Mutating an antibody Fv against TNF alpha induced protein 8 like 2

The target is TNF alpha induced protein 8 like 2 from Pelobatoidea, possibly a single domain of it: MEHFSSKDLALQAQKKILSRVATKSMVNMFIDETSSEVLDELYRVSKEYTKNKTESQKVIKNLIKVAVKIGVLYRHNRFSPEELVLAEDFKNKLHNGAMTAISFYEVEFTYEKEELPRILMECKNLLLRLVEKHLTPKSLGRIQHVFNHFADQEMLSQLYNPKGELRPHLQKICHGMNKLIDEGKL

The starting Fv, with VH and VL each numbered sequentially, is: VH: QVQLKESGPGLVAPSQSLSITCTVSGFSLTRSIVHWVRQPPGKGLEWLGMMRGSGKTYYNSALKSRLSISKDNSKSQVFLKMNSLQTDDTAMYYCASNSPGLPPGMHYWGQGTSVTVSS VL: DIVMTQSPSSLAMSVGQKVTMNCKSSQSGPEAKRVANRAAWYQQKPGQSPKLLIYFLSTRASGVPDRFIGSGSGTDFTLTISSVEAEDLADYFCQQSHKPPYTFGGGTKVEIK

Predicted starting complex, target first:
């Protein structure tokens, strides 16, 4: 049985990043249990679609590293007032994207193949602008890698196919996203 | 830009049938939901039914036996037919659509067409 | 069918006052949150077609001023106008967008005085 745990990767990333930020605080896990479950399903979708275990592990690892780094910047008040506006715009775009993704699954209307890729690209661009003065070119590359990977129109179309092999993963992803939205975290 | 426009008969005699055409532009009928909504004079909004891009239809439960929605994708038109009209079917009739890729919220509305059922 | 019960049926407010109107869904149990999260609000000014204000419970449609605030929990959800303006004279309707038939509330008439 393959072993992949977003929770373990998140813990490793938090320990590594926090040691580089000289500030000690009560370490809260930036990636909670529900988020870890969603990330595990995103890994499975990527692996099944790409047939590439190594690439799929890399994209989820990059996503986790990015999320932790942004969380650290935010919690340590590193964003300017102008950047906090971008952060709010990013949060709102991500929330609306999640609601759209869930709605394509839960409500009876035609899936629109161009919408989720467009939303993911808008989120990518907002996030890059938010962090461009704070993160290295390598970290900016991780952001691009993650969003470009999941903004794959064919992969998303296969994910949303009601008769497709990826459909059970979509169900679990939507359940997790609904729970995160209910808790105010997404 | 997305636009919808209703056209209908204006005046219809009781027991006759109503046919209204919704002409759309700015999006493909195969990828959007079109709704029909009516509003009697001085009253609220009543959802009548919808057609998904696939052609699947859904209707108001109380009116289902009298309603039919169809479309012509090549003409960008959606049609509402209602049978056995009575005076209380007098209303403004609207078509409305979702924004592509969003849930069945009605982001775009036509201006409406007035239908009076009278002898 | 999901019934949307809207209150009050009418109210009159002076410019600058806070306006609150409520909508209650008949959907109970686990799906109540799904209905609430897909609540929508429409504004209809005299002589005009309805205009979407809020979708996904609290997301403002494009061009809608910040004074329009959607919120809710459970079966209850609310449209608030934080500081009403003269141009907000309209009828307001809630709607559930979770599953067909996509029913409307009965409406709230807002008058400015």
């Amino acid at each position: 049985m393959e072993h992949f745990s977003s929770k373990d990767l998140a813990l490793q990333a938090q320990k590594k990043i926090l040691s580089r930020v000289a500030t000690k605080s009560m370490v809260n896990m930036f990636i909670d249990e529900t988020s870890s479950e969603v990330l595990d399903e995103l890994y499975r979708v990527s692996k099944e679609y790409t047939k590439n275990k190594t690439e799929s592990q890399k994209v989820i690892k990059n996503l986790i590293k990015v999320a932790v780094k942004i969380g650290v910047l935010y919690r340590h008040n590193r964003f300017s007032p102008e950047e906090l506006v971008l952060a709010e715009d990013f949060k709102n775009k991500l929330h609306n994207g999640a609601m759209t993704a869930i709605s394509f699954y839960e409500v009876e209307f035609t899936y629109e193949k161009e919408e989720l890729p467009r939303i993911l690209m808008e989120c990518k661009n907002l996030l890059l602008r938010l962090v461009e003065k704070h993160l290295t070119p390598k970290s900016l590359g991780r952001i691009q890698h993650v969003f470009n990977h999941f903004a794959d129109q064919e992969m998303l179309s296969q994910l949303y196919n009601p008769k497709g092999e990826l459909r059970p993963h979509l169900q679990k992803i939507c359940h997790g996203m609904n729970k995160l939205i209910d808790e105010g975290k997404l | 830009q997305v636009q919808l426009k209703e056209s209908g008969p204006g005046l219809v005699a009781p027991s006759q049938s109503l046919s209204i055409t919704c002409t759309v532009s700015g999006f493909s009928l195969t990828r959007s939901i079109v709704h029909w909504v009516r509003q009697p004079p001085g009253k609220g909004l009543e959802w009548l039914g919808m057609m998904r891009g696939s052609g699947k239809t859904y209707y108001n439960s109380a009116l289902k036996s009298r309603l039919s929605i169809s479309k012509d994708n090549s003409k960008s038109q959606v049609f509402l037919k209602m049978n056995s009209l009575q005076t209380d079917d007098t209303a403004m009739y609207y078509c409305a659509s979702n924004s592509p890729g969003l849930p069945p919220g009605m982001h775009y509305w036509g201006q409406g067409t007035s239908v009076t059922v009278s002898s | 069918d999901i019934v949307m019960t809207q209150s009050p049926s009418s109210l009159a407010m002076s410019v600058g006052q806070k306006v609150t109107m409520n909508c209650k869904s008949s959907q109970s149990g686990p799906e109540a949150k799904r209905v609430a999260n897909r609540a929508a609000w429409y504004q209809q000014k005299p002589g005009q077609s309805p205009k979407l204000l809020i979708y996904f419970l609290s997301t403002r449609a494009s061009g809608v001023p910040d004074r329009f605030i959607g919120s809710g929990s459970g079966t209850d959800f609310t449209l608030t106008i934080s500081s009403v303006e003269a141009e907000d004279l309209a009828d307001y309707f809630c709607q559930q967008s979770h599953k067909p038939p996509y029913t409307f509330g009965g409406g709230t008439k807002v008058e400015i005085k």

All structures and binding outcomes here are computer predictions, not measurements.

1. VL R34H decreases predicted affinity relative to the starting design, our initial reference. A long, positively charged side chain in CDR-L1 becomes a shorter, mostly neutral ring. Neither Fv can be placed on the target with confidence, so there are no contacts to explain the drop.

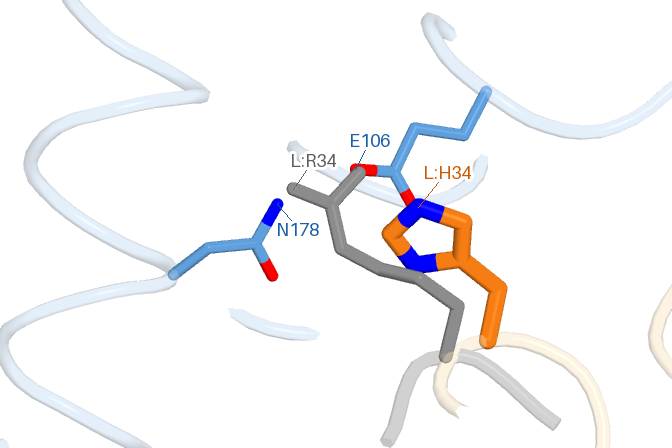
VL R34H with target Glu106 and Asn178; in the close-ups the old side chain is gray, the new one orange and the target's residues blue. Throughout, dashed lines are the polar contacts of just the one model drawn; some don't hold up in repeat predictions, and the text doesn't count them.

2. VL Y55D scores below the reference. This framework position, just ahead of CDR-L2, trades an aromatic ring for a small acid. With the docking uncertain before and after, we cannot tell whether the lost bulk or the added charge is responsible.

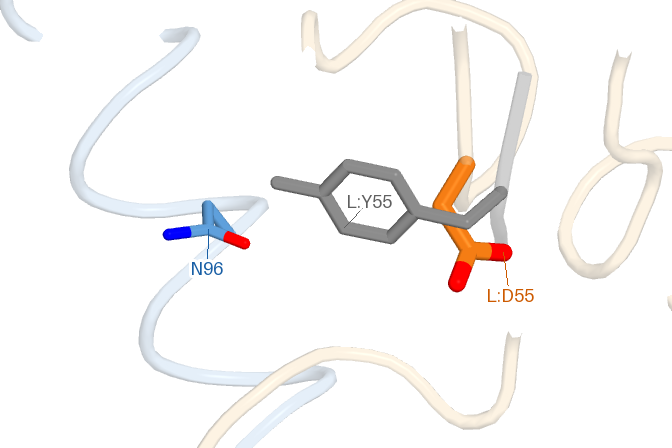
VL Y55D, shown with target Asn96.

3. With VH P103G, predicted affinity falls. Glycine frees a stretch of CDR-H3 backbone that proline restrains. A floppier loop could be the cost, but no reliable model of the complex backs that inference.

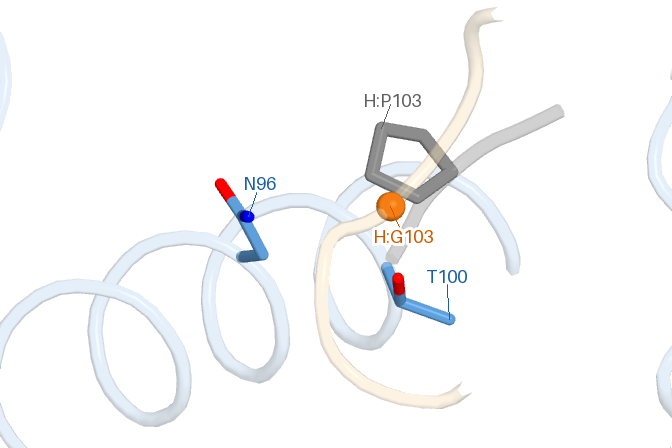
VH P103G with target Asn96 and Thr100, the old binder laid onto the new pose.

4. The VL F56L mutant scores below the reference. Leucine keeps this CDR-L2 position hydrophobic but lacks the broad, flat face of phenylalanine. The binding mode remains unresolved, though the result suggests that hydrophobicity alone is not enough here.

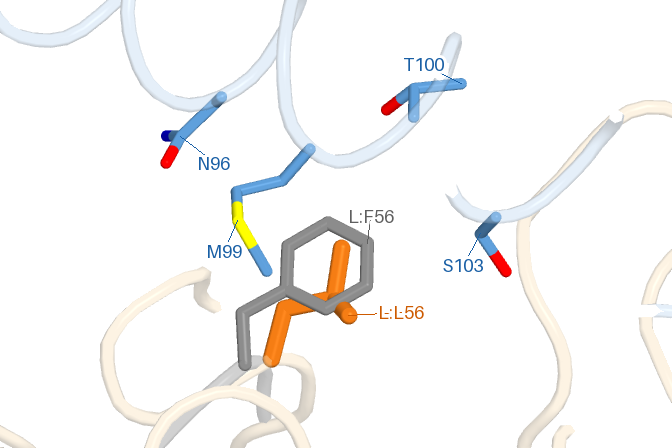
VL F56L among target Asn96, Met99, Thr100 and Ser103.

5. VL F56N lowers predicted affinity as well. The ring now gives way to a small polar amide, again without trustworthy contacts. Since a greasy and a polar replacement both fall short, the size or shape of VL Phe56 may be what counts.

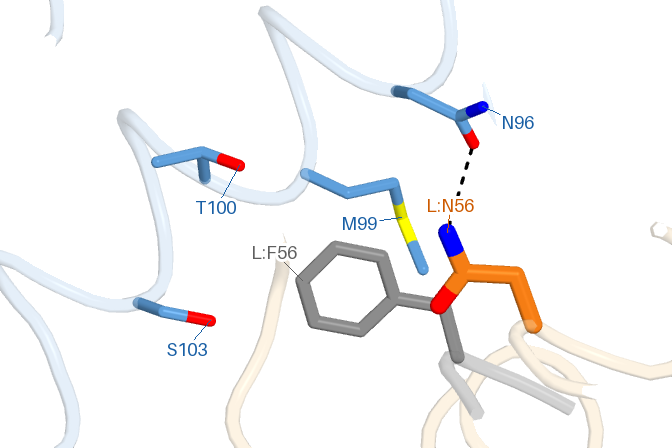
VL F56N, with target Asn96, Met99, Thr100 and Ser103 drawn.

6. VL R34F comes in below the reference. Phenylalanine supplies bulk but has neither arginine's charge nor its hydrogen-bond donors. The complex is still ill defined, and all we can say is that neither ring tried stands in for VL Arg34.

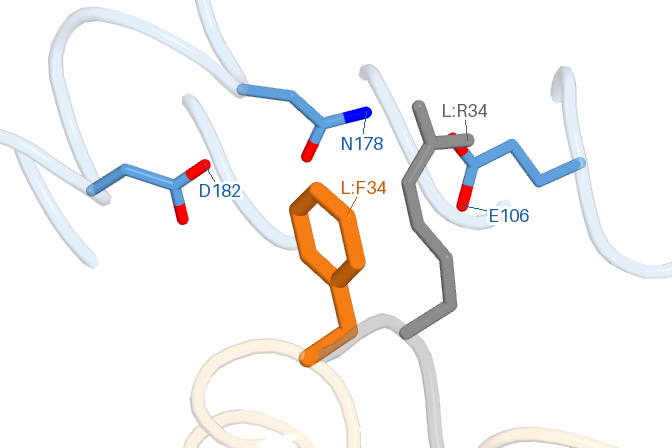
VL R34F beside target Glu106, Asn178 and Asp182.

7. VH R31K leaves predicted affinity about where it was, so the reference stays. The swap keeps the positive charge in CDR-H1 while removing the guanidinium group. Neither residue can be assigned a dependable partner on the target.

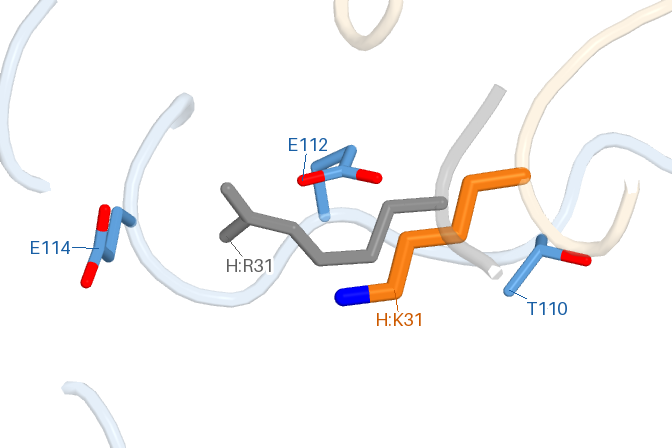
VH R31K with target Thr110, Glu112 and Glu114.

8. Predicted affinity decreases with VL R38L. Another CDR-L1 arginine is replaced, this time by a shorter hydrocarbon side chain that cannot form salt bridges or hydrogen bonds. The placement of the Fv is too uncertain to show whether that is the cause.

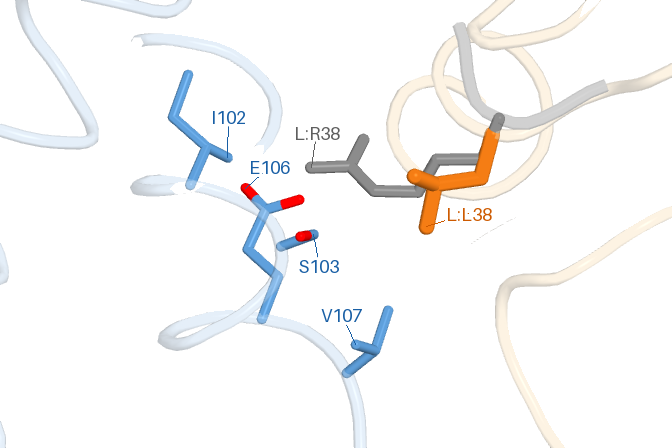
VL R38L near target Ile102, Ser103, Glu106 and Val107.

9. VH R31S scores about level with the reference and is not kept. Serine removes both the charge and most of the length. There is still no convincing pose, but in this background the position seems to ask little of its side chain.

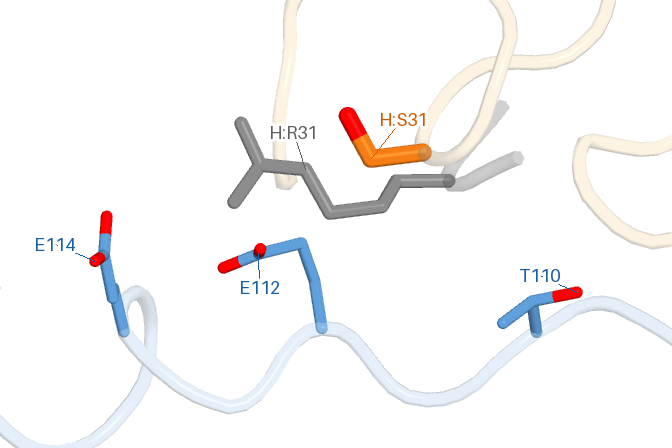
VH R31S, shown with target Thr110, Glu112 and Glu114.

10. VH R52K increases predicted affinity, and the mutant becomes the reference. The Fv now docks with confidence, yet the new lysine in CDR-H2 makes no consistent contact with the target. The gain is therefore probably indirect: a slimmer side chain of the same charge may let the neighboring loops settle against the surface.

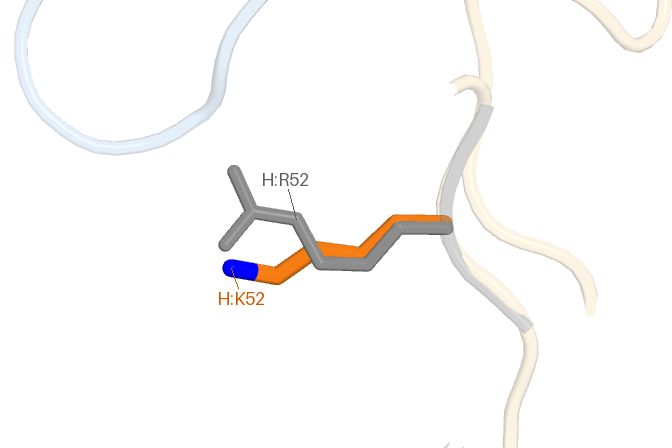
VH R52K, with the old binder laid onto the new pose and no target residue close enough to draw.

11. VH R31K, now on top of VH R52K, makes no appreciable difference to predicted affinity and is set aside. In the reference, VH Arg31 forms a salt bridge with target Glu112, whereas the lysine only grazes target Phe109 and Thr110. That bridge is apparently worth little, which fits the earlier tolerance of lysine and serine.

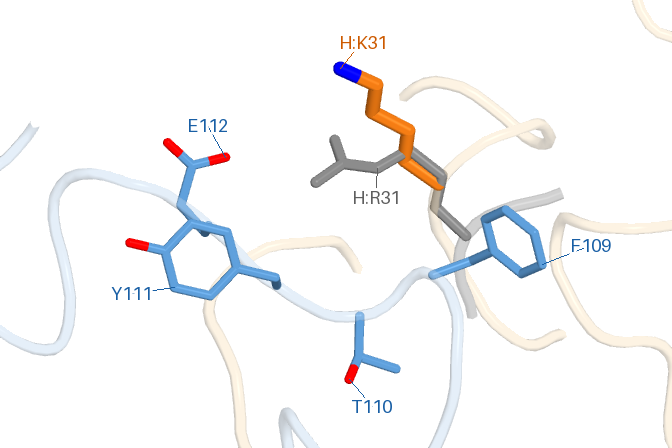
VH R31K alongside target Phe109, Thr110, Tyr111 and Glu112.

12. VL F56T scores below the reference. VL Phe56 lies against Met99 and Thr100 on a target helix, and its backbone hydrogen-bonds to target His95. With threonine, the Fv no longer has a well-defined position. The ring probably covers this patch in a way that threonine, like leucine and asparagine, cannot.

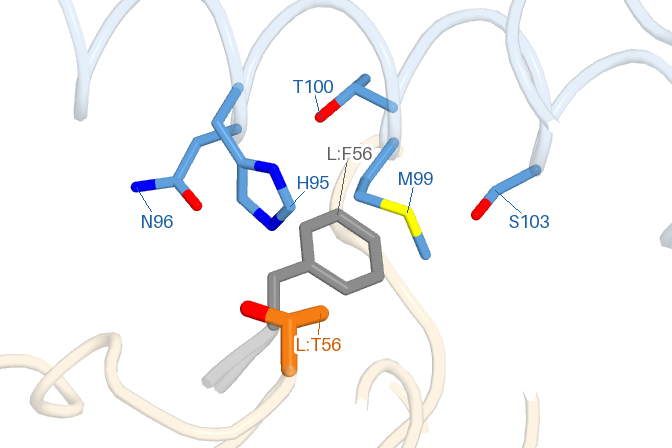
VL F56T with target His95, Asn96, Met99, Thr100 and Ser103.

13. VL R34N causes a large decrease in predicted affinity. The arginine rests on target Asn178 and forms a salt bridge with target Asp182, while the mutant cannot be docked reliably. Asparagine is polar, but short and uncharged, so reach and positive charge together seem to be what this site needs.

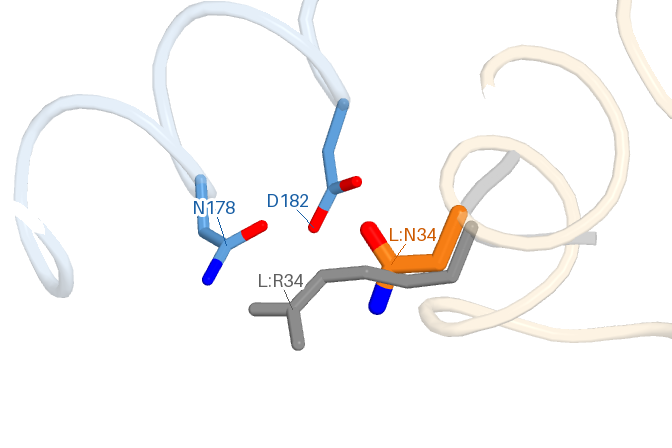
VL R34N with target Asn178 and Asp182, the mutant laid onto the earlier design's pose.

14. VH I33L scores above the reference and replaces it, joining VH R52K. Both the old and the new CDR-H1 side chain pack against Val107 in a target loop, so the contacts alone do not explain the gain. Moving the branch point one carbon away from the backbone may give a better fit to the valine.

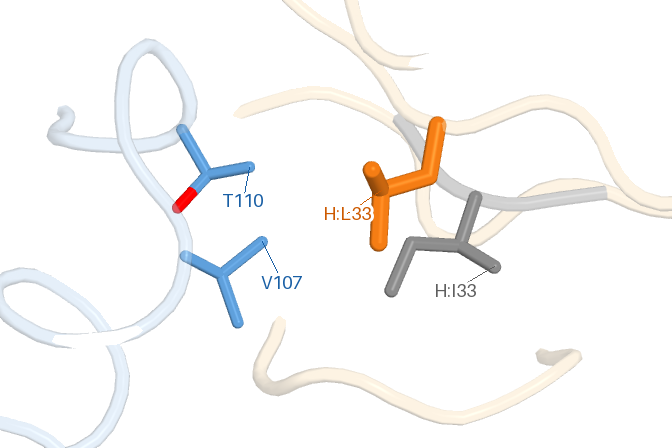
VH I33L next to target Val107 and Thr110.

15. With VL R34E, predicted affinity drops sharply. In the current reference, VL Arg34 packs against target Asn178 and Asp182 and keeps its salt bridge to the latter. The mutant loses any clear binding mode, plausibly because it would set one acid against another. Histidine, phenylalanine, asparagine and glutamate all lack a firm positive charge, and all score below arginine.

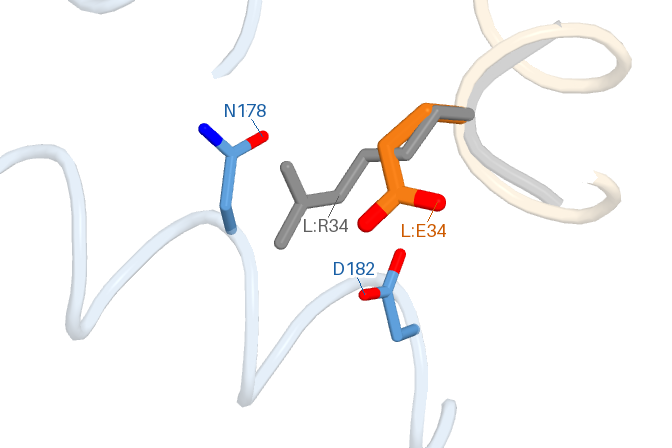
VL R34E with target Asn178 and Asp182, the mutant laid onto the earlier design's pose.

16. VH L102P gives a large increase in predicted affinity and is carried forward. The leucine in CDR-H3 has no persistent contact, whereas the proline packs on target Thr100. Next door, VH Pro103 gains a backbone hydrogen bond to target Ser103 and packs against target Ser103 and Phe104. In exchange, VH Pro104 leaves target Ser103, and VH Arg31 loses a hydrogen bond to the backbone of target Tyr111. The added proline probably stiffens the loop in a shape that suits the helix.

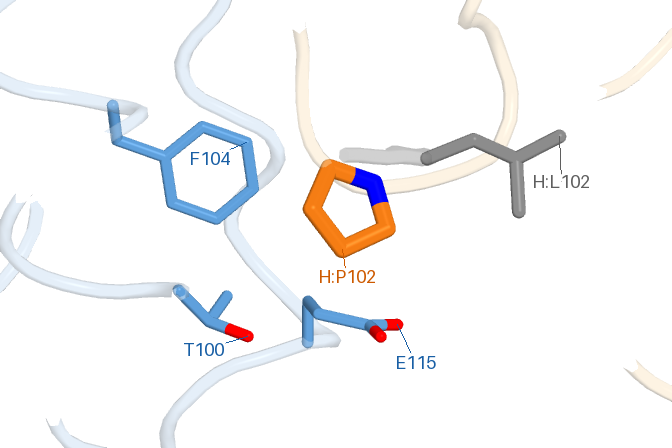
VH L102P with target Thr100, Phe104 and Glu115.

The best design is VH I33L+R52K+L102P with VL unchanged, which scores far above the start and has a confidently modelled interface: VH: QVQLKESGPGLVAPSQSLSITCTVSGFSLTRSLVHWVRQPPGKGLEWLGMMKGSGKTYYNSALKSRLSISKDNSKSQVFLKMNSLQTDDTAMYYCASNSPGPPPGMHYWGQGTSVTVSS VL: DIVMTQSPSSLAMSVGQKVTMNCKSSQSGPEAKRVANRAAWYQQKPGQSPKLLIYFLSTRASGVPDRFIGSGSGTDFTLTISSVEAEDLADYFCQQSHKPPYTFGGGTKVEIK

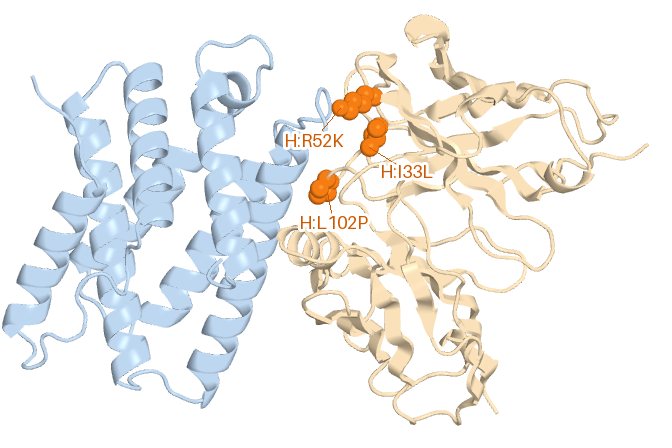
The whole final complex, with the target pale blue, the binder pale orange and the side chains that differ from the start as orange spheres.

On the target helix around Met99 to Phe104, the predictions favor rings that pack closely. VL Phe56 covers target Met99, Thr100 and Ser103, and smaller side chains there are best avoided. CDR-H3 does best with proline at both VH 102 and 103, the latter touching target Ser103, Phe104, Val107 and Thr110.

In the target loop that follows, Val107 is met by VH Leu33, which is preferred to isoleucine, and by VH Lys52, which is preferred to arginine and reaches the valine in the final model. VH Ser32 pairs backbone to backbone with target Phe109, and VH Ser99 hydrogen-bonds to target Glu112, though neither serine was varied. VH 31 accepts each replacement tried.

Opposite the target's acidic Asp182 and Glu106, the predictions favor long, positively charged side chains in CDR-L1. VL Arg34 forms a salt bridge with target Asp182, whose backbone also accepts a hydrogen bond from VL Lys33. VL Arg38 forms one with target Glu106, hydrogen-bonds to target Asn178 and packs on target Met99. The predictions argue most strongly against a short neutral or an acidic residue at VL 34. They also disfavor leucine at VL 38, aspartate at VL 55 and glycine at VH 103, although those were tried only before the Fv had a settled pose.